User: A lone cysteine lies among the strands and loops of this site on an SRPBCC family protein from Paracoccaceae.

The target is: MKMHFTQPVDAPPAQVFTRLDNIEGLVAELADDRMSLTPLEPGQWAVVLHLKDHARNGTLHLAAREVGTPYCLTGHVDGLELTAVVSVLSDDDAGPSAMDVSLALAAHTLRSRVMLAGLTVTQGHLHTRLASRLAAFAKRIEERGD

The starting minibinder is: MSIAFELFRDRLERAARLAKSNPRSRSRALRYIERQVAAFRAGRFGPFSPEEQRRLRPLAERYAALLEARRR

This is the structural model for those sequences.
């Protein structure tokens, strides 16, 4: 299952890069009543995901990034793999910018295939939810001004 | 090939299409491509395996030619 988002950010690309490069603080801010994140190492978190009556354990990993390459996030929960590639777009160094997010979900076990099938049936709701979180993150970038 | 490789390749291909055909997105697409070609030339495709980097090399070279054509 693949999804794509383009989120405008009313800020210079340097400001967006600065926030994304300090993503460990941001990852902690993404936690909510369904998902908790606990730092393990730089660029790695333990994830607890609450789906209905079940807690599911996993990990989230941010690949080491070199200047000029996109941000690569991978997550694993119960044989379900999440992959996200985040790029920063702009016409120039003054902005405005956009975050371009490509996201894929893959299932590696029978149980995760059932989970993925359920997510696929509700993909429209999932897309709207993720778009809202991305928009909220964009607003935080605009407000910080680092 | 990793999923990250596939998503990145697809993103590059989209940028190339926009650079060729969409005037409103052309500047962003070309700037994105320019950043990726610069990273390739500096040897900074480090998140990808050597095999994945070999697959990206012909794409980066094609996109570098696109940038040169646009400057003429």
């Amino acid at each position: 299952m693949k999804m794509h988002f383009t989120q405008p950010v009313d800020a210079p690309p340097a400001q967006v890069f600065t926030r994304l490069d300090n993503i460990e603080g941001l990852v902690a801010e993404l936690a909510d009543d369904r998902m908790s994140l606990t730092p393990l190492e730089p660029g790695q978190w333990a994830v607890v995901l609450h789906l209905k009556d079940h807690a599911r354990n996993g990990t989230l990993h941010l690949a080491a990034r070199e200047v000029g390459t996109p941000y690569c996030l991978t997550g694993h929960v119960d044989g379900l793999e999440l992959t996200a590639v985040v790029s920063v777009l702009s016409d120039d160094d003054a902005g405005p910018s956009a975050m371009d997010v490509s996201l894929a979900l893959a299932a590696h076990t029978l149980r995760s295939r059932v989970m993925l099938a359920g997510l696929t049936v509700t993909q429209g709701h999932l897309h709207t939810r993720l778009a809202s979180r991305l928009a909220a993150f964009a607003k935080r970038i605009e407000e910080r001004g680092d | 090939m990793s999923i990250a490789f596939e998503l990145f390749r697809d993103r590059l291909e989209r940028a190339a299409r926009l650079a060729k055909s969409n005037p409103r997105s052309r500047s962003r697409a070309l700037r994105y491509i320019e950043r990726q070609v610069a990273a390739f030339r500096a040897g900074r495709f480090g998140p990808f395996s050597p095999e994945e980097q070999r697959r990206l090399r012909p794409l980066a070279e094609r996109y570098a030619a696109l940038l040169e054509a646009r400057r003429r």

What happens with lysine in place of the binder's Arg35 and tyrosine in place of Phe45?

Reply: All structures and binding effects here are computed, with nothing measured in the lab. This variant ranks lower, so the start remains the running best. Originally, Arg35 rests against target Phe17, and Phe45 grazes target Thr69. The variant has no reliable pose to show which swap matters.

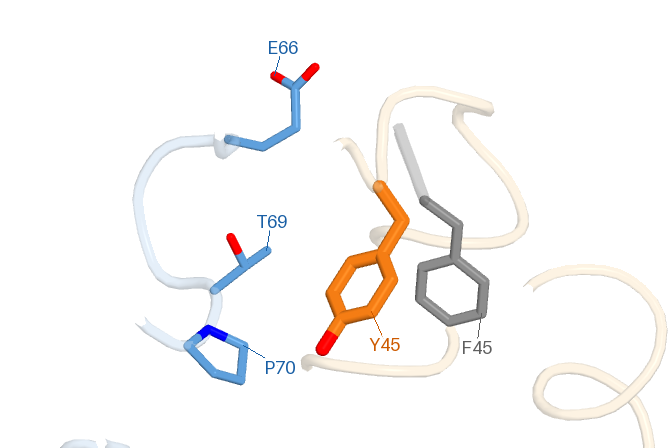
Tyrosine in place of Phe45 near target Glu66, Thr69 and Pro70, with the old side chain gray, the new orange and target residues blue. Here and below, any dashes link polar atoms that lie close in one sampled model; the text follows the consensus of the predictions, so the two can differ.

User: And phenylalanine in place of Tyr32?

Reply: Predicted affinity rises, making this the running best. The ring, on helix 2, loses its hydrogen bond to target Ser87 but still lies against Ser87 and Leu89, suggesting that the hydroxyl is dispensable. Binder Arg35 gains a hydrogen bond to the backbone of target Val88.

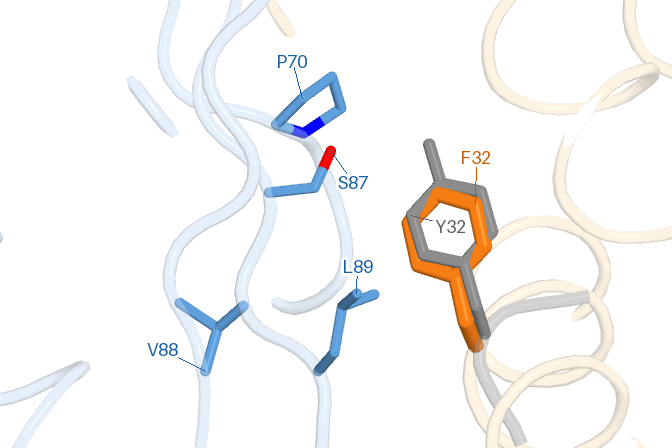
Phenylalanine in place of Tyr32, with target Pro70, Ser87, Val88 and Leu89.

User: What about methionine in place of Arg28?

Reply: It ranks worse and is dropped. Methionine keeps this helix 2 position against target Leu89 and Ser90 but cannot form arginine's salt bridge to Asp91, which may account for the loss.

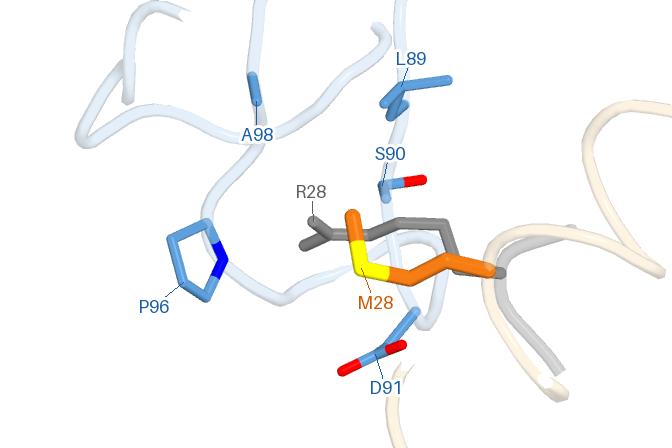
Methionine in place of Arg28, near target Leu89, Ser90 and Asp91.

User: Arginine in place of Ser27?

Reply: Predicted affinity hardly moves, so serine stays. Arginine settles against target Asp91, which serine only brushes, but forms no salt bridge.

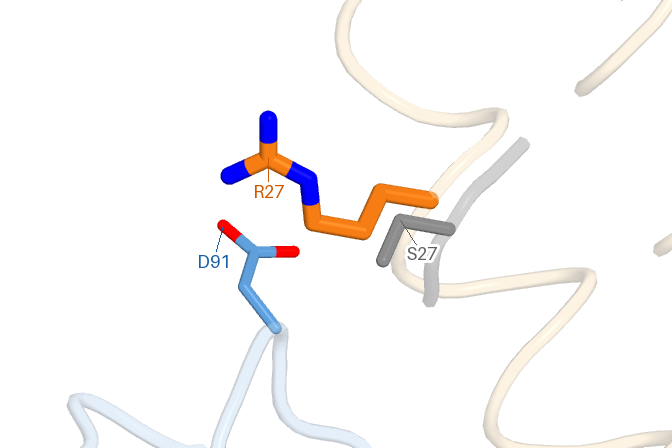
Arginine in place of Ser27, beside target Asp91.

User: How about tryptophan in place of Phe8, phenylalanine in place of Arg14, lysine in place of Arg31 and tyrosine in place of Arg44?

Reply: The predicted loss is large, and none is kept. In the running best, Phe8 meets target Pro70, Arg44 skims Glu66, and Arg14 and Arg31 pair with target Asp100 and Asp93. Disturbing those salt bridges may contribute, but the variant cannot be placed reliably.

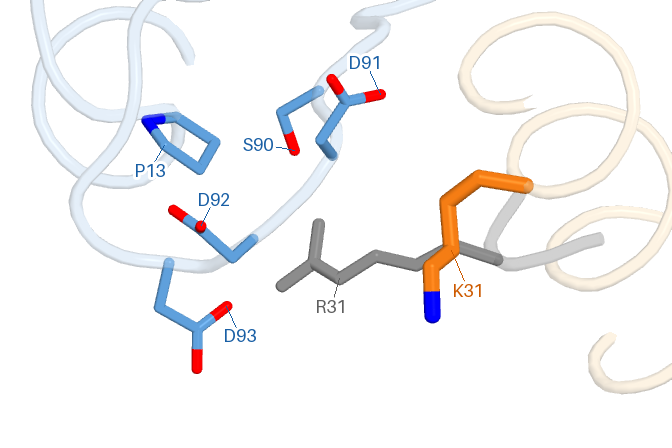
Lysine in place of Arg31, near target Ser90, Asp91, Asp92 and Asp93.

User: Just lysine in place of Arg14?

Reply: It ranks about level, and arginine stays. Lysine, on helix 1, gives up the hydrogen bond to target His4 and the salt bridge to Asp100, so neither seems essential.

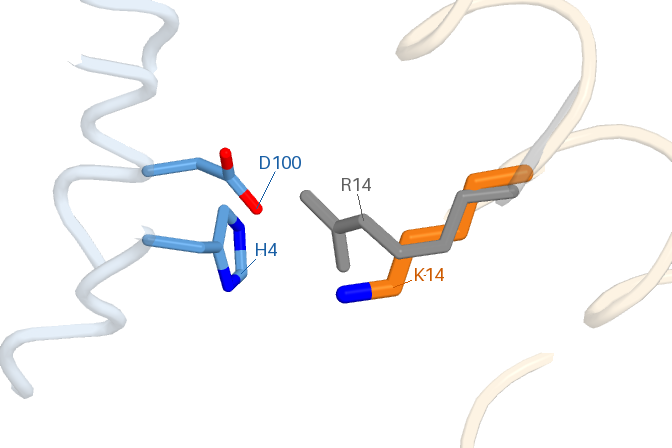
Lysine in place of Arg14, with target His4 and Asp100.

User: Take methionine in place of Leu7, leucine in place of Arg31, proline in place of Phe32 and methionine in place of Arg35.

Reply: That variant ranks far lower and is discarded, with no dependable pose. The swaps alter Leu7, which covers target Thr83, Val85, Ser102 and Ala104, and remove binder Arg31's charge and Phe32's ring. Proline could also distort helix 2, though no swap is isolated.

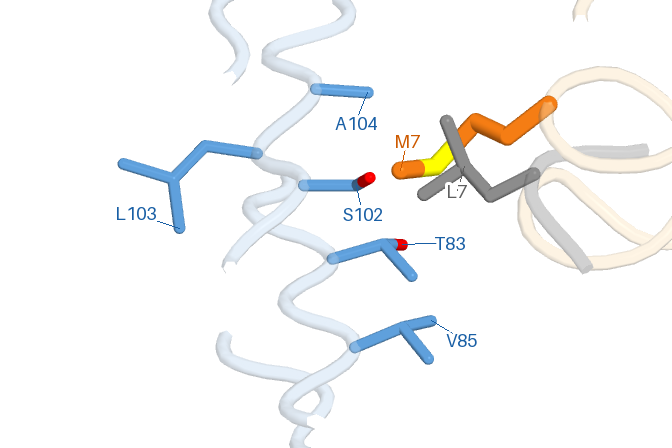
Methionine in place of Leu7, near target Thr83, Val85, Ser102 and Ala104.

User: Asparagine in place of Phe32, with lysine in place of Gly46?

Reply: Predicted affinity falls sharply, so both are dropped. The pose is uncertain. Small, polar asparagine probably covers target Leu89 poorly, while lysine might strain the loop where Gly46's backbone hydrogen-bonds to target Glu66.

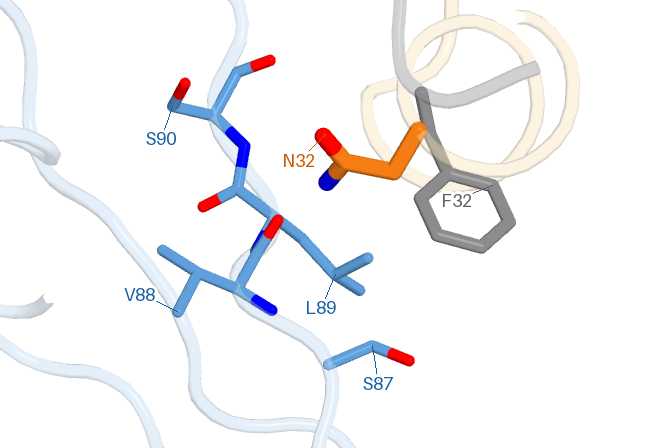
Asparagine in place of Phe32, with target Ser87, Val88, Leu89 and Ser90.

User: What does glutamine in place of Pro47 do?

Reply: It brings a predicted gain and joins the running best. Proline, in the binder's loop, leans on target Ala63 and Cys72. Glutamine instead hydrogen-bonds to target Thr69 and the Pro70 backbone, so its amide appears to suit the polar groups of that target loop.

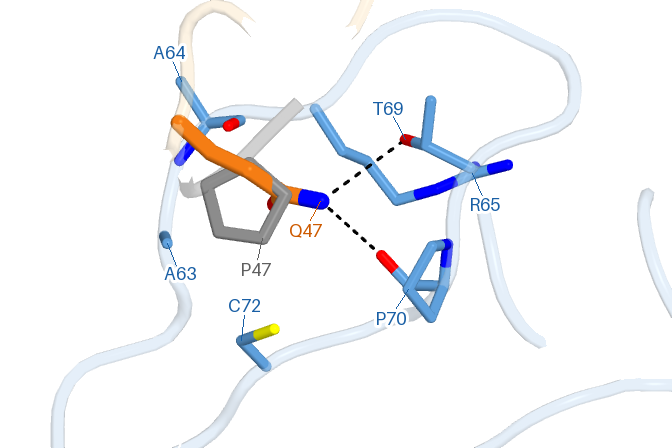
Glutamine in place of Pro47, near target Ala63, Thr69, Pro70 and Cys72.

User: Alanine in place of Arg17, plus isoleucine in place of Arg35?

Reply: The pair ranks higher and carries forward. Arg35 by now only skims the target, whereas isoleucine sits against target Gly68, where the lack of a side chain may leave room. Binder position 17 makes no lasting contact either way, but its contribution cannot be separated.

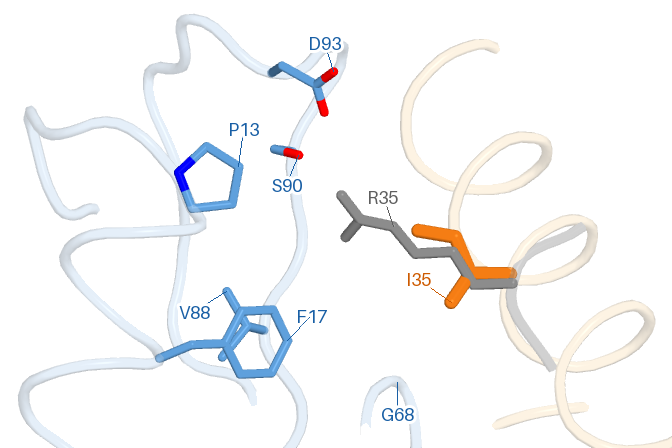
Isoleucine in place of Arg35, near target Phe17, Gly68 and Val88.

User: Methionine in place of Phe32?

Reply: This is expected to reduce affinity greatly, so phenylalanine stays. Methionine reaches target Leu89 but loses Ser87, and binder Arg31 loses its hydrogen bond to target Ser90. A flat, rigid ring seems to fit here better than a flexible chain.

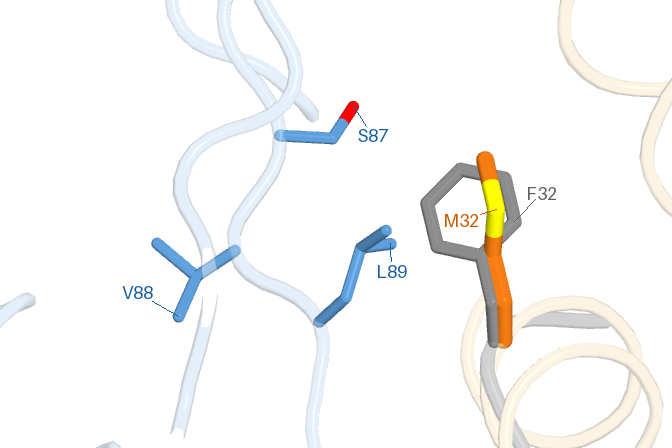
Methionine in place of Phe32, with target Ser87, Val88 and Leu89.

User: Consider glutamine in place of Arg11, methionine in place of Arg28, leucine in place of Phe40 and isoleucine in place of Leu67.

Reply: Predicted affinity rises, and all four enter the running best. Gln11, on helix 1, trades a salt bridge with target Asp100 for hydrogen bonds to Ser87, Ser102 and the backbones of Val85 and Asp100. Met28 lies along target Leu89, Ser90 and Asp91, while binder positions 40 and 67 make no persistent contact. Since Met28 alone ranks worse in an earlier design, glutamine is a plausible but unproven source of the gain.

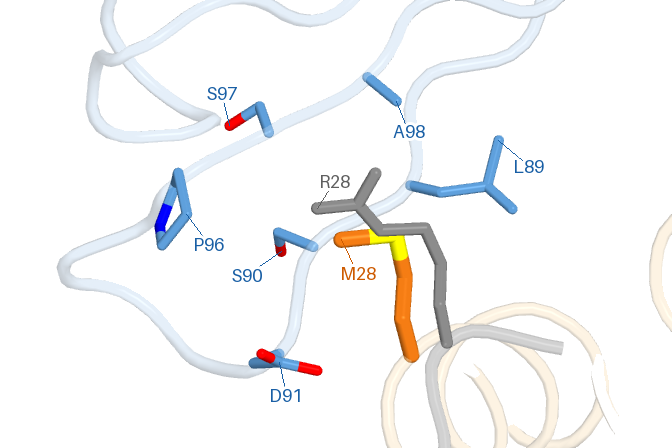
Methionine in place of Arg28, near target Leu89, Ser90, Asp91 and Pro96.

User: What about valine in place of both Ile3 and Leu7, glutamine in place of Phe45 and leucine in place of Phe48?

Reply: The variant ranks far worse and is set aside. In the running best, Ile3 and Leu7 cover the target's strands around Thr83, Phe45 meets target Thr69 and Pro70, and Phe48 meets target Cys72. Reduced hydrophobic coverage may be responsible, though no trustworthy pose shows it.

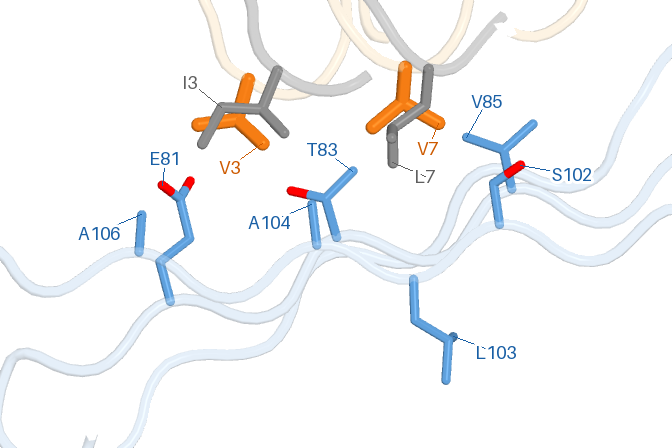
Valine in place of Leu7 and Ile3, near target Thr83, Val85 and Ala104.

User: And arginine in place of Ser27 on the current design?

Reply: The ranking is again essentially unchanged, and serine stays. Where serine grazes target Asp91, arginine now hydrogen-bonds to that backbone and forms a salt bridge with Asp92. The cost of shedding water may offset these bonds.

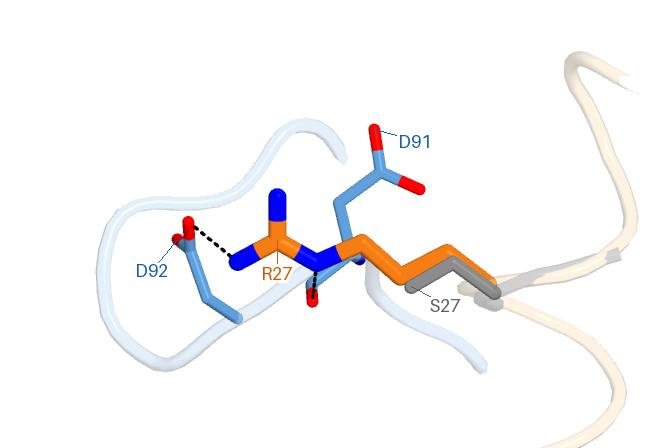
Arginine in place of Ser27, with target Asp91 and Asp92.

User: Aspartate in place of Glu6, valine in place of Leu7, aspartate in place of Arg31 and glutamate in place of Phase-neighbouring loop residue Phe45?

Reply: A large predicted loss rules these out, and the pose is unresolved. Shorter side chains may break Glu6's salt bridge with target Lys2 and loosen Leu7's fit. Asp31 would put negative charge beside target Asp93, arginine's partner, and Glu45 removes the ring from target Pro70. Any of these could contribute.

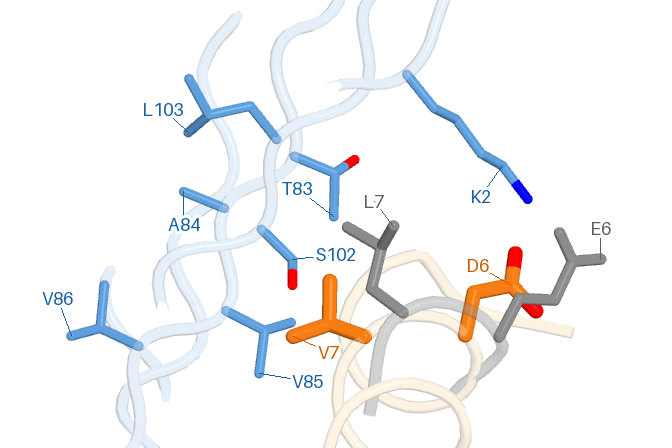
Valine in place of Leu7 and aspartate in place of Glu6, laid onto the earlier design's pose near target Lys2, Thr83 and Val85.

User: Methionine in place of Arg14?

Reply: Predicted affinity holds about steady, and arginine remains. Methionine still touches target His4 but loses the bonds to Asp100 and Ser102, again suggesting that they add little.

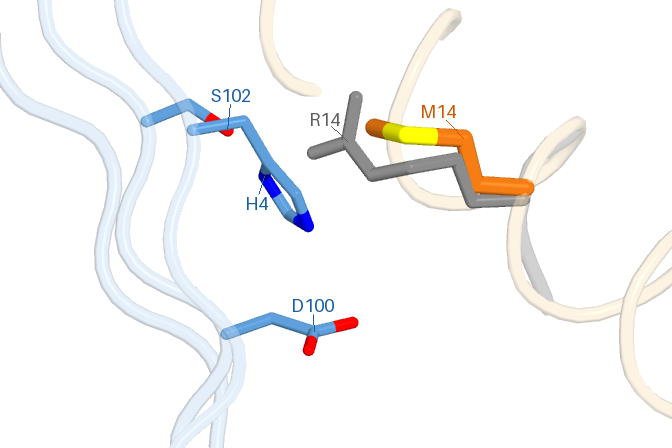
Methionine in place of Arg14, with target His4, Asp100 and Ser102.

User: Leucine in place of Ile35, with tryptophan in place of Phe48?

Reply: Together they rank far lower, and neither is kept. Leucine loses isoleucine's contact with target Gly68, and binder Gln36 loses its hydrogen bond there. Tryptophan still meets target Cys72, but binder Gln47 no longer rests on target Arg65 or Cys72. Either change of shape could unsettle this region.

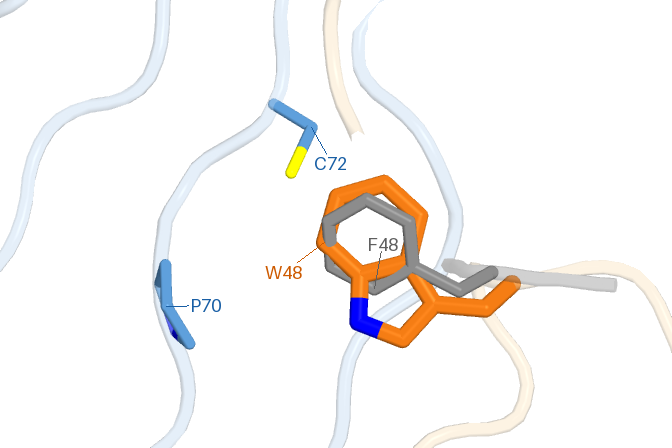
Tryptophan in place of Phe48, with target Pro70 and Cys72.

User: Which design is best overall?

Reply: The one carrying Gln11, Ala17, Met28, Phe32, Ile35, Leu40, Gln47 and Ile67, which ranks far higher than the start and has a confidently predicted interface.

Its sequence is: MSIAFELFRDQLERAAALAKSNPRSRSMALRFIEIQVAALRAGRFGQFSPEEQRRLRPLAERYAALIEARRR

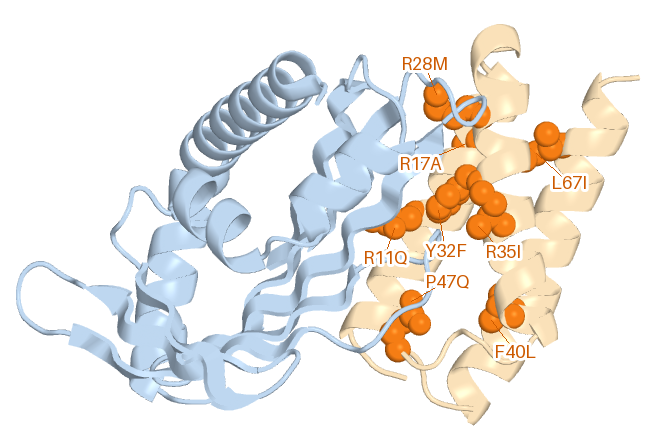
The final complex, with the target pale blue, the binder pale orange and side chains that differ from the start as orange spheres.

User: What does this target want from a binder?

Reply: The predictions favor hydrophobic coverage combined with well-placed amides. The clearest evidence supports phenylalanine at binder position 32, over target Ser87 and Leu89, and glutamine at 47, bonding to target Thr69 and Pro70.

Grouped swaps give less certain support to Leu7 across the target's strands, Gln11 by target Ser87 and Ser102, Ile35 against target Gly68, and Phe45 and Phe48 by target Pro70 and Cys72. They also point to Arg31 facing the target's acidic loop.

Binder positions 14 and 27 tolerate the swaps tried, and salt bridges there bring no clear predicted gain. The predictions argue against losing the ring at binder position 32 and, more tentatively, against shrinking Leu7, making position 45 polar or putting an acid at 31.